# Mutating a nanobody against an ATP-grasp domain-containing protein

The target is an ATP-grasp domain-containing protein from Planctomycetota.

Target sequence: MLYLQRFVQHPGYDIRILILDGQVLGSMKRISDTDFRTNVSRDARTDVHYPTATEVEYAQRAVACTGATLAGVDLLYDQAGELFVIEVNAVPGWRAFTRTTGIDVADQFVRWIEEHHG

Starting nanobody, numbered sequentially along the chain: QVQLQESGGGLVQAGGSLRLSCAASGRTGSLYAVGWFRQAPGKEREFVAAIRLYTGTTKYVDSVKGRFTISRDNSKNTVYLEMNSLKPEDTAVYYCGAAKFYYKYYRSESDYDYWGQGTQVTVSS

The predicted pose of the binder on its target:
């Protein structure tokens, strides 16, 4: 499990991209209703996100460095608009992701395994 | 939980153009790809083009490359097929399909889980 930590001031949302076998499985934006007073509400609001080519490239490269087949990549833009990878998680929690996108991540991974091992 | 509606078909002279639309409603975030297929009378439904919704990556059958363009507008949950330089052999009912599972190619009819009702394209010579 790879965890990349940088201090980044962010604009009140982050992006999660799930990568399966080097390809985008899906993506969501997590919009925090946190400011420093309410502190870290990771499940406040989520929307389906369609990532840019740069976001995809960053996510694919980050996962490739880990060697993981299935991983979640968290990305942020700083106040200057620069994109950062803040986390790569090979065992991502995906309850909010499934609720937001409708993608059953466990089922998709099982189907991928069956296609490649059956 | 996902519904697809095609539009934009019609009658056009050879060499003309049409734009087909495939509007998706419901739980569209779960969709990985939209594809266009066509079926001429007495023939099997054949693959035309597909687009991956999260990346915009496209695939085409060889016979339409350079003439047809598939594109997406995710803000409208709509996929388009721009058809240019139309030929009489392009005459068919065009269907859009949407896939809820990840696949490598999306060229097979069985890769798609939801289908529209089709829109007729007729190219007169």
């Amino acid at each position: 499990m790879l965890y990349l930590q940088r201090f980044v001031q962010h604009p009140g949302y982050d992006i999660r991209i799930l990568i399966l076998d080097g390809q985008v499985l899906g993506s969501m934006k997590r919009i925090s209703d946190t400011d420093f007073r309410t502190n870290v509400s990771r499940d406040a609001r989520t929307d389906v996100h369609y990532p840019t080519a740069t976001e995809v490239e960053y996510a694919q490269r980050a996962v490739a460095c880990t060697g993981a087949t299935l991983a979640g990549v968290d990305l942020l833009y700083d106040q200057a608009g620069e994109l950062f990878v803040i986390e790569v998680n090979a065992v991502p929690g995906w309850r909010a992701f499934t609720r937001t996108t409708g993608i059953d991540v466990a089922d998709q991974f099982v189907r991928w395994i069956e296609e490649h091992h059956g | 939980q996902v519904q697809l509606q095609e539009s934009g078909g019609g009658l056009v002279q050879a060499g003309g153009s049409l734009r087909l639309s495939c509007a998706a409603s419901g739980r569209t975030g779960s969709l990985y790809a939209v594809g266009w297929f066509r079926q001429a009378p007495g023939k099997e439904r054949e693959f035309v083009a597909a687009i991956r919704l999260y990346t915009g990556t496209t695939k085409y059958v060889d016979s339409v490359k350079g003439r047809f363009t598939i594109s997406r507008d995710n803000s409208k949950n709509t996929v388009y097929l721009e058809m240019n330089s139309l030929k009489p052999e392009d005459t068919a009912v065009y269907y859009c399909g949407a896939a809820k599972f990840y696949y490598k190619y999306y060229r097979s009819e069985s890769d798609y889980d939801y289908w529209g009702q089709g829109t007729q394209v007729t190219v007169s010579s």

All structures and binding outcomes here are computed predictions, and none has been measured in an experiment.

## S30G + Y32P + F101G

S30G + Y32P + F101G is a far poorer predicted binder than its parent, the starting nanobody. In the parent's CDR1, S30 makes a backbone hydrogen bond with target T101 and Y32 lies against target L25, I103 and Q108, while F101 in CDR3 meets target Q108 and R111. The variant cannot be placed reliably, perhaps because it loses aromatic surface and changes loop flexibility at once.

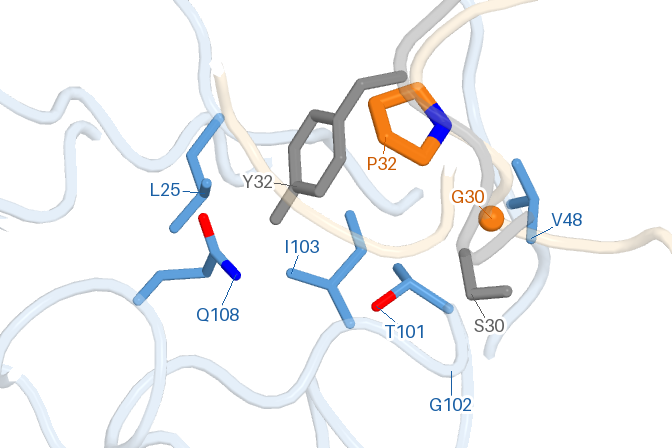
S30G and Y32P near target L25, T101 and Q108, with old side chains gray, new ones orange and target residues blue. Throughout, dashed lines are the polar contacts of just the one model drawn; the discussion ignores those that don't recur across predictions.

## T28S + Y54F + T55E

With T28S + Y54F + T55E, the modelled interface deteriorates sharply, leaving no dependable binding geometry. The parent's CDR2 sets Y54 against target V24, G26, S27, V48, Y50 and I103, and T55 against target V24. Binder T28 only grazes the target, so the lost tyrosine hydroxyl or a new charge beside valine seems a likelier cause.

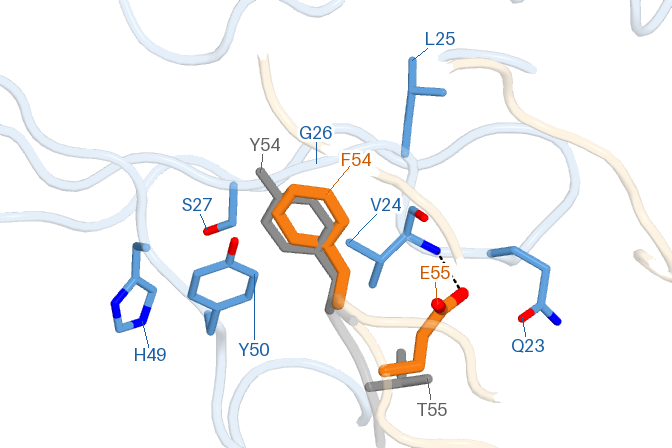
Y54F and T55E with target V24, G26, S27 and Y50.

## Y54W

Y54W alone gives a poorer predicted binder. The tyrosine's broad contacts give way to an uncertain placement, suggesting that this parent does not readily accommodate the larger ring.

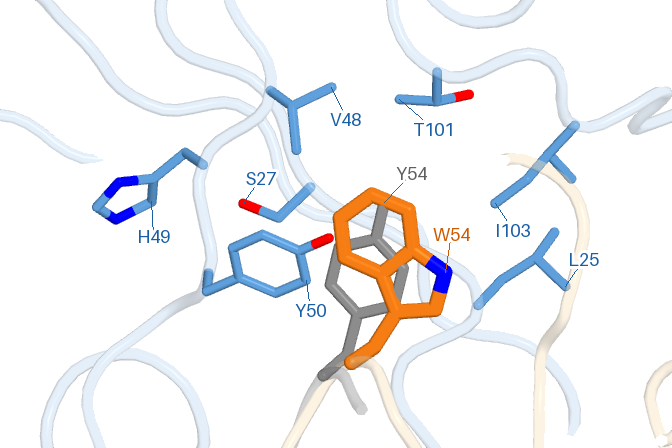
Y54W with target L25, V48, Y50 and I103.

## G29L + S30Q + Y54Q

G29L + S30Q + Y54Q makes the modelled interface much worse. It enlarges CDR1 residues beside target T101 and swaps the ring at binder position 54 for a flexible amide. Either change could hurt, and the complex is too uncertain to tell them apart.

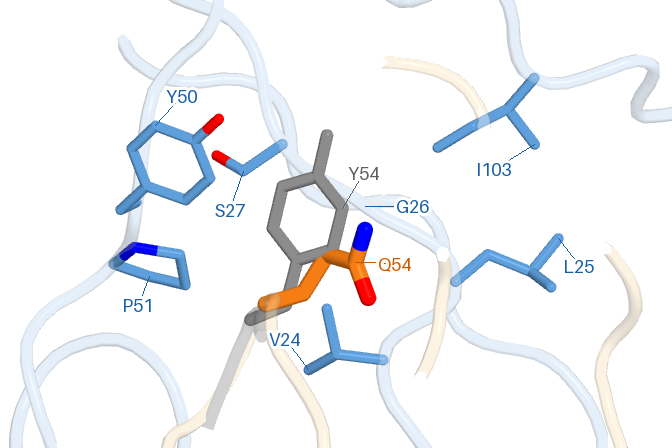
Y54Q with target V24, G26, Y50 and I103.

## T28I + Y32P + Y102R

Predicted binding falls steeply with T28I + Y32P + Y102R, and no clear docking emerges. In the parent, Y102 rests on target Q23 and its backbone hydrogen-bonds to target Q108. The variant loses this ring and that of Y32, and proline may also distort CDR1.

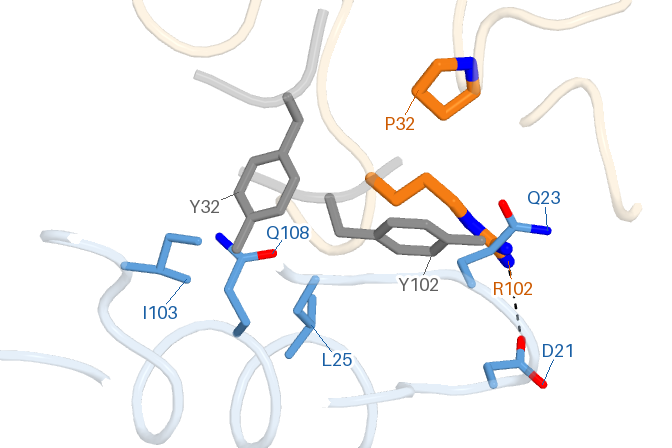
Y102R and Y32P with target D21, Q23, L25 and Q108.

## G29S

G29S leaves predicted binding about the same. The glycine only brushes the target, whereas serine contacts target V48 and T101 and hydrogen-bonds to the T101 backbone. These additions bring no clear advantage, and the parent is retained.

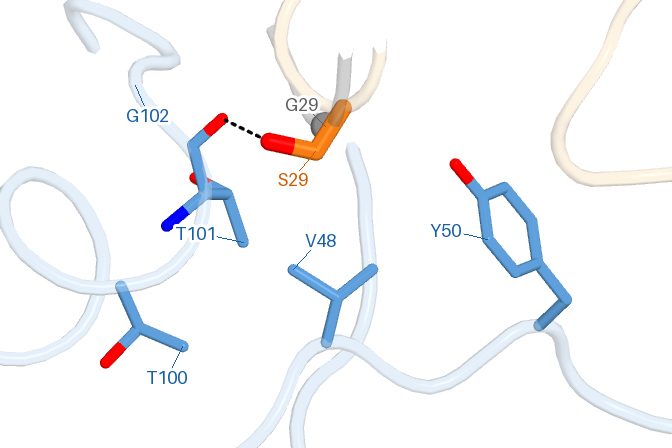
G29S with target V48, Y50 and T101.

## Y54G

Y54G yields a far poorer predicted binder, with no trustworthy placement. Glycine removes the whole side chain that spanned the patch around target V24, Y50 and I103, which points to binder position 54 as an anchor.

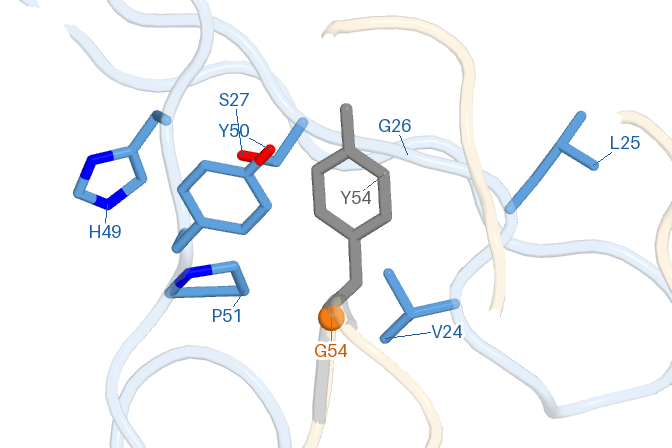
Y54G laid onto the parent's pose, with target V24, G26, S27 and Y50.

## Y103R

With Y103R in CDR3, the modelled interface improves, and this variant becomes the parent. The contacts do not explain the gain: neither residue touches the target consistently, and the backbone hydrogen bond from binder K100 to target Q108 is lost.

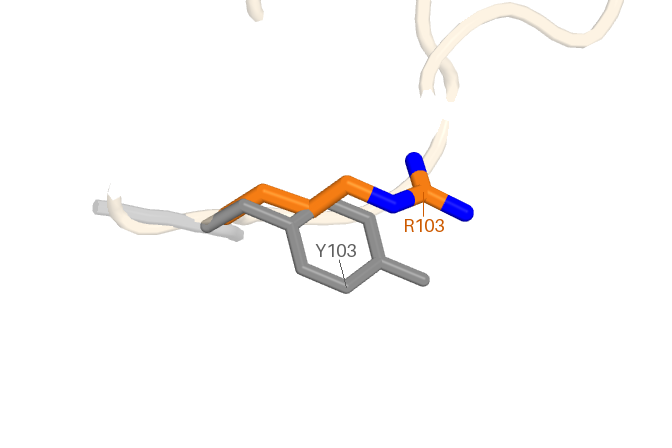
Y103R, with no target residue near enough to be drawn.

## G29S + L53P + Y54W

G29S + L53P + Y54W is a far better predicted binder and becomes the new parent. Binder W54 covers much of the tyrosine's patch and adds a hydrogen bond to the backbone of target L25. Binder S29 bonds to the backbone of target T101, while P53, like the leucine, only skims target Y50. Elsewhere, binder R52 gains a bond to the backbone of target V24 and K100 regains its bond, although S30 loses its own.

On the starting nanobody, G29S alone is neutral and Y54W is harmful. Proline may shape CDR2 to suit the larger ring, but it is not tested alone, and the background now includes R103. The credit belongs to the combination.

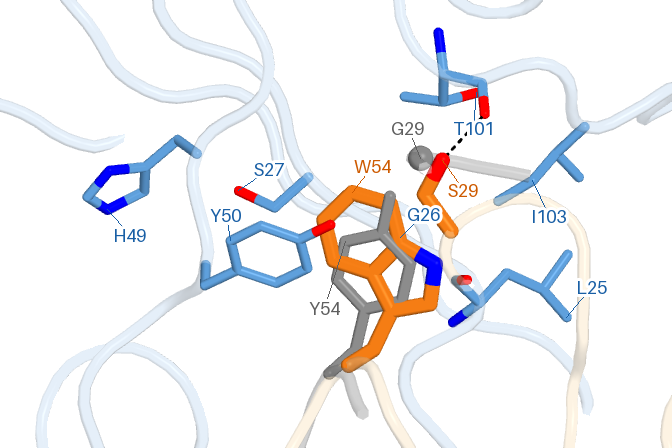
Y54W and G29S with target L25, Y50, T101 and I103.

## Y32P + F101V + Y102N

The modelled interface deteriorates severely with Y32P + F101V + Y102N. Binder F101 touches target D107, Q108 and R111, of which valine keeps only R111. Binder Y102 reaches target L20, D21, Q23 and W112, whereas asparagine meets L25 instead, preserving the backbone bond to target Q108. Binder S29 and R52 also lose their hydrogen bonds, so the disturbance seems to extend beyond the smaller CDR3 side chains.

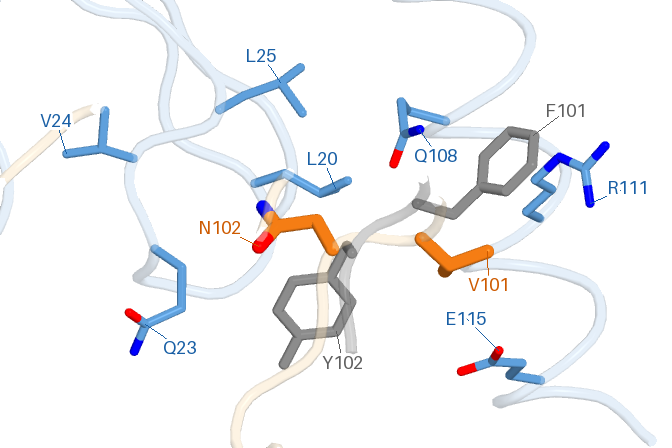
Y102N and F101V with target L20, Q23, L25, Q108 and R111.

## K104D

K104D produces a much poorer predicted binder. The lysine has no persistent target contact, but aspartate puts a negative charge near target D21. Repulsion is the likely cause, although other contacts shift too, including loss of the bond from binder R52 to target V24.

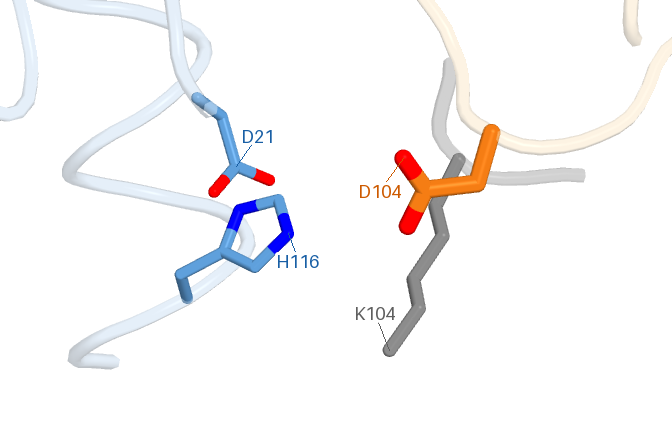
K104D with target D21 and H116.

## R27T + K100G + Y102L

R27T + K100G + Y102L is about level with the parent in predicted binding and is not kept. Threonine gives up the contacts of binder R27 with target T100 and T101. Binder G100 and L102 retain their bonds to target Q108, which use the main chain, and the leucine lies against target L20, Q23 and L25. A new bond from binder Y32 to the backbone of target L25 may help offset the losses.

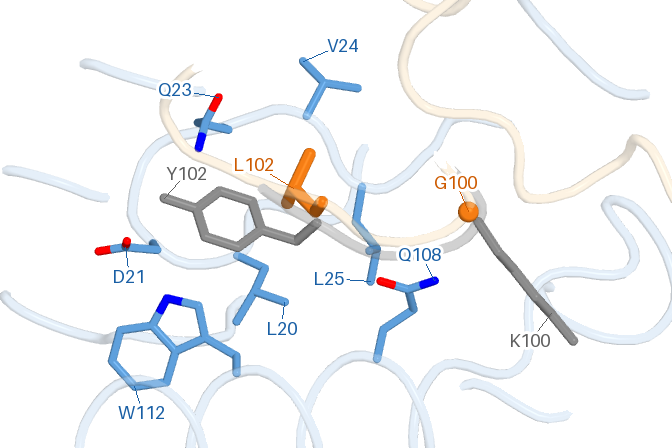
Y102L and K100G with target L20, Q23, L25 and Q108.

## Y32Q

Y32Q improves the modelled interface and is carried forward. In this parent, tyrosine makes only glancing contact with target Q23, V24 and L25. Glutamine hydrogen-bonds to the L25 backbone, plausibly because its slender amide fits this strand better. CDR1 also gains contacts nearby: S29 settles against target V48 and T101, and S30 recovers its backbone bond with T101.

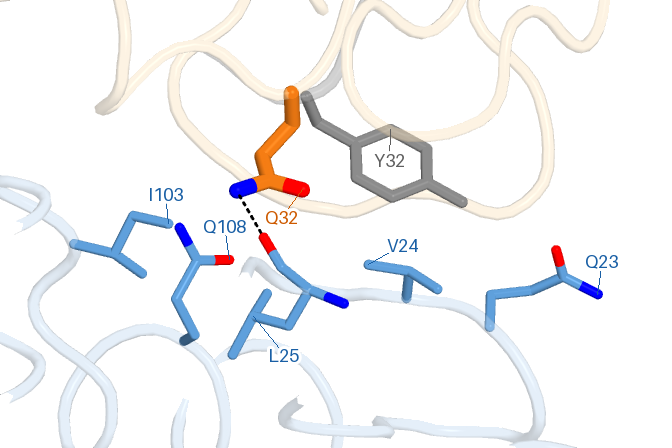
Y32Q with target Q23, V24 and L25.

## W54L

W54L is a far poorer predicted binder. Leucine still touches target V24, G26, Y50 and P51, but loses L25, S27, V48 and I103, along with the backbone hydrogen bond. Hydrophobicity alone appears insufficient, since leucine lacks both the broad face and the NH donor of tryptophan's ring.

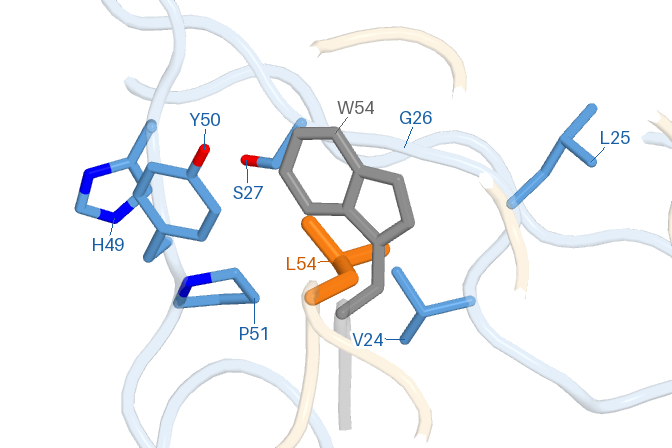
W54L with target V24, L25, G26, Y50 and P51.

## R103N

R103N makes little difference to predicted binding, so the parent stands. In this parent, binder R103 forms a salt bridge with target E115 but also sits near the positive target R111. Asparagine scarcely reaches E115, and giving up an attraction and a repulsion together may roughly cancel.

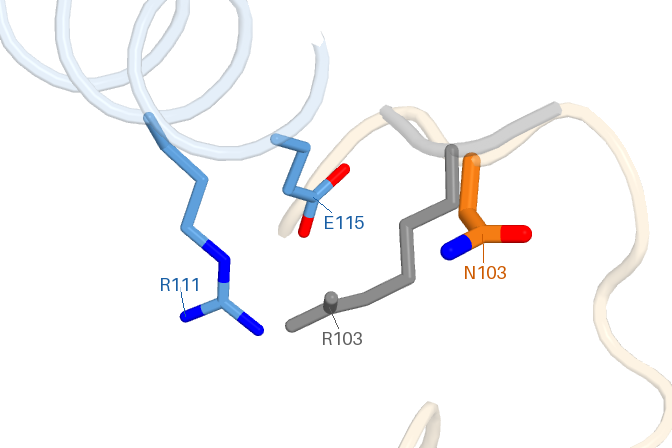
R103N with target R111 and E115.

## S29G + Q32N + R103Y

With S29G + Q32N + R103Y, the modelled interface deteriorates greatly. Binder G29 loses the hydrogen bond to target T101, and N32, a methylene shorter than glutamine, loses the one to target L25. Binder Y103 touches target E115 but cannot form a salt bridge. Each loss may contribute, and their shares cannot be separated.

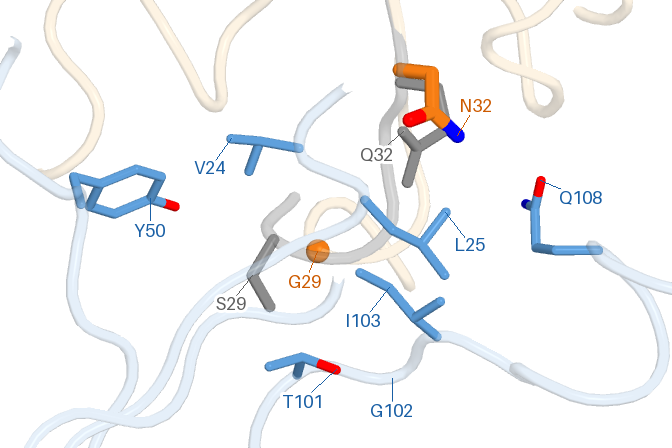
S29G and Q32N with target L25, T101, I103 and Q108.

## S29R

Predicted binding holds steady with S29R, which is not adopted. Arginine keeps the contact with target V48 and bonds to the backbone of target T100 in place of T101. The position seems to have room for a long polar side chain, although neighbouring binder S30 loses its backbone bond.

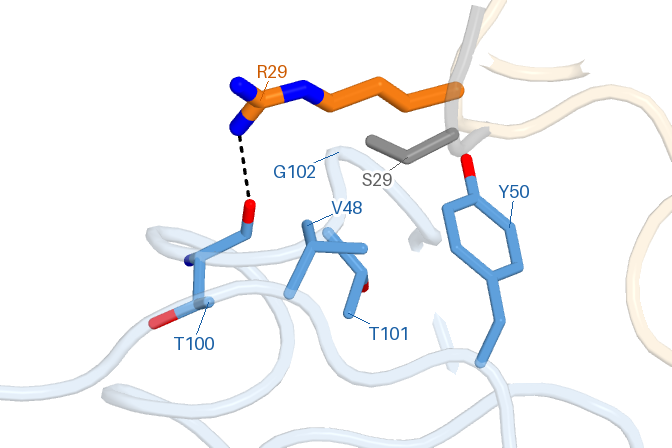
S29R with target V48, T100 and T101.

## S30L

S30L is neither a better nor a poorer predicted binder, and the parent stays. Like serine, leucine touches target G102 and bonds backbone to backbone with target T101, an interaction that needs no side-chain hydroxyl.

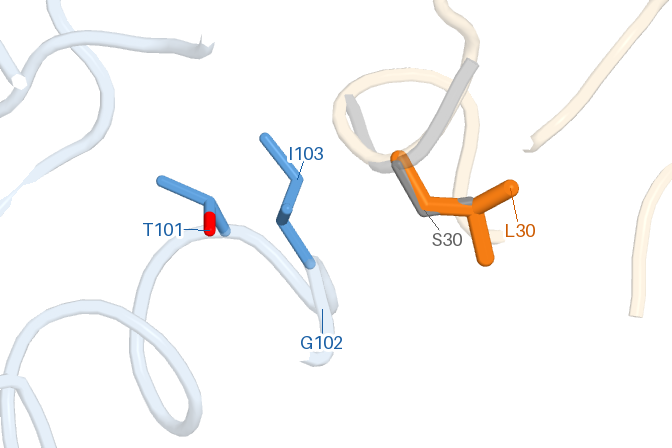
S30L with target T101, G102 and I103.

## The resulting design and the target's preferences

The best design carries G29S + Y32Q + L53P + Y54W + Y103R. It is a far better predicted binder than the starting nanobody, and its interface is modelled with confidence.

Final sequence: QVQLQESGGGLVQAGGSLRLSCAASGRTSSLQAVGWFRQAPGKEREFVAAIRPWTGTTKYVDSVKGRFTISRDNSKNTVYLEMNSLKPEDTAVYYCGAAKFYRKYYRSESDYDYWGQGTQVTVSS

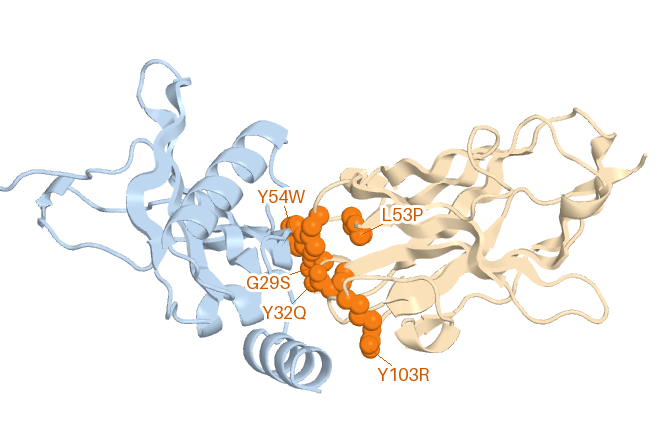
The whole final complex, with the target pale blue, the binder pale orange and side chains that differ from the start as orange spheres.

The predictions favor a large aromatic anchor at binder position 54, covering target V24 to S27, V48, Y50 and I103. Tryptophan serves well alongside binder S29, P53 and R103, though not as a lone change to the starting sequence. Around it, they favor hydrogen bonds to the target backbone: from binder Q32 to L25, from binder R52 to V24, and from a polar residue at binder position 29 to T100 or T101. Binder position 30 accepts serine or leucine.

In CDR3, the main chain at positions 100 and 102 bonds to target Q108, F101 covers target D107 and R111, and Y102 fills the area around target L20 and W112. Leucine at 102 is tolerated in one combination, and either arginine or asparagine suits 103.

The predictions disfavor glycine or leucine at binder position 54, and aspartate at binder position 104, near target D21. Proline at binder position 32 also merits caution: every variant carrying it is a far poorer predicted binder, although it is never tested alone.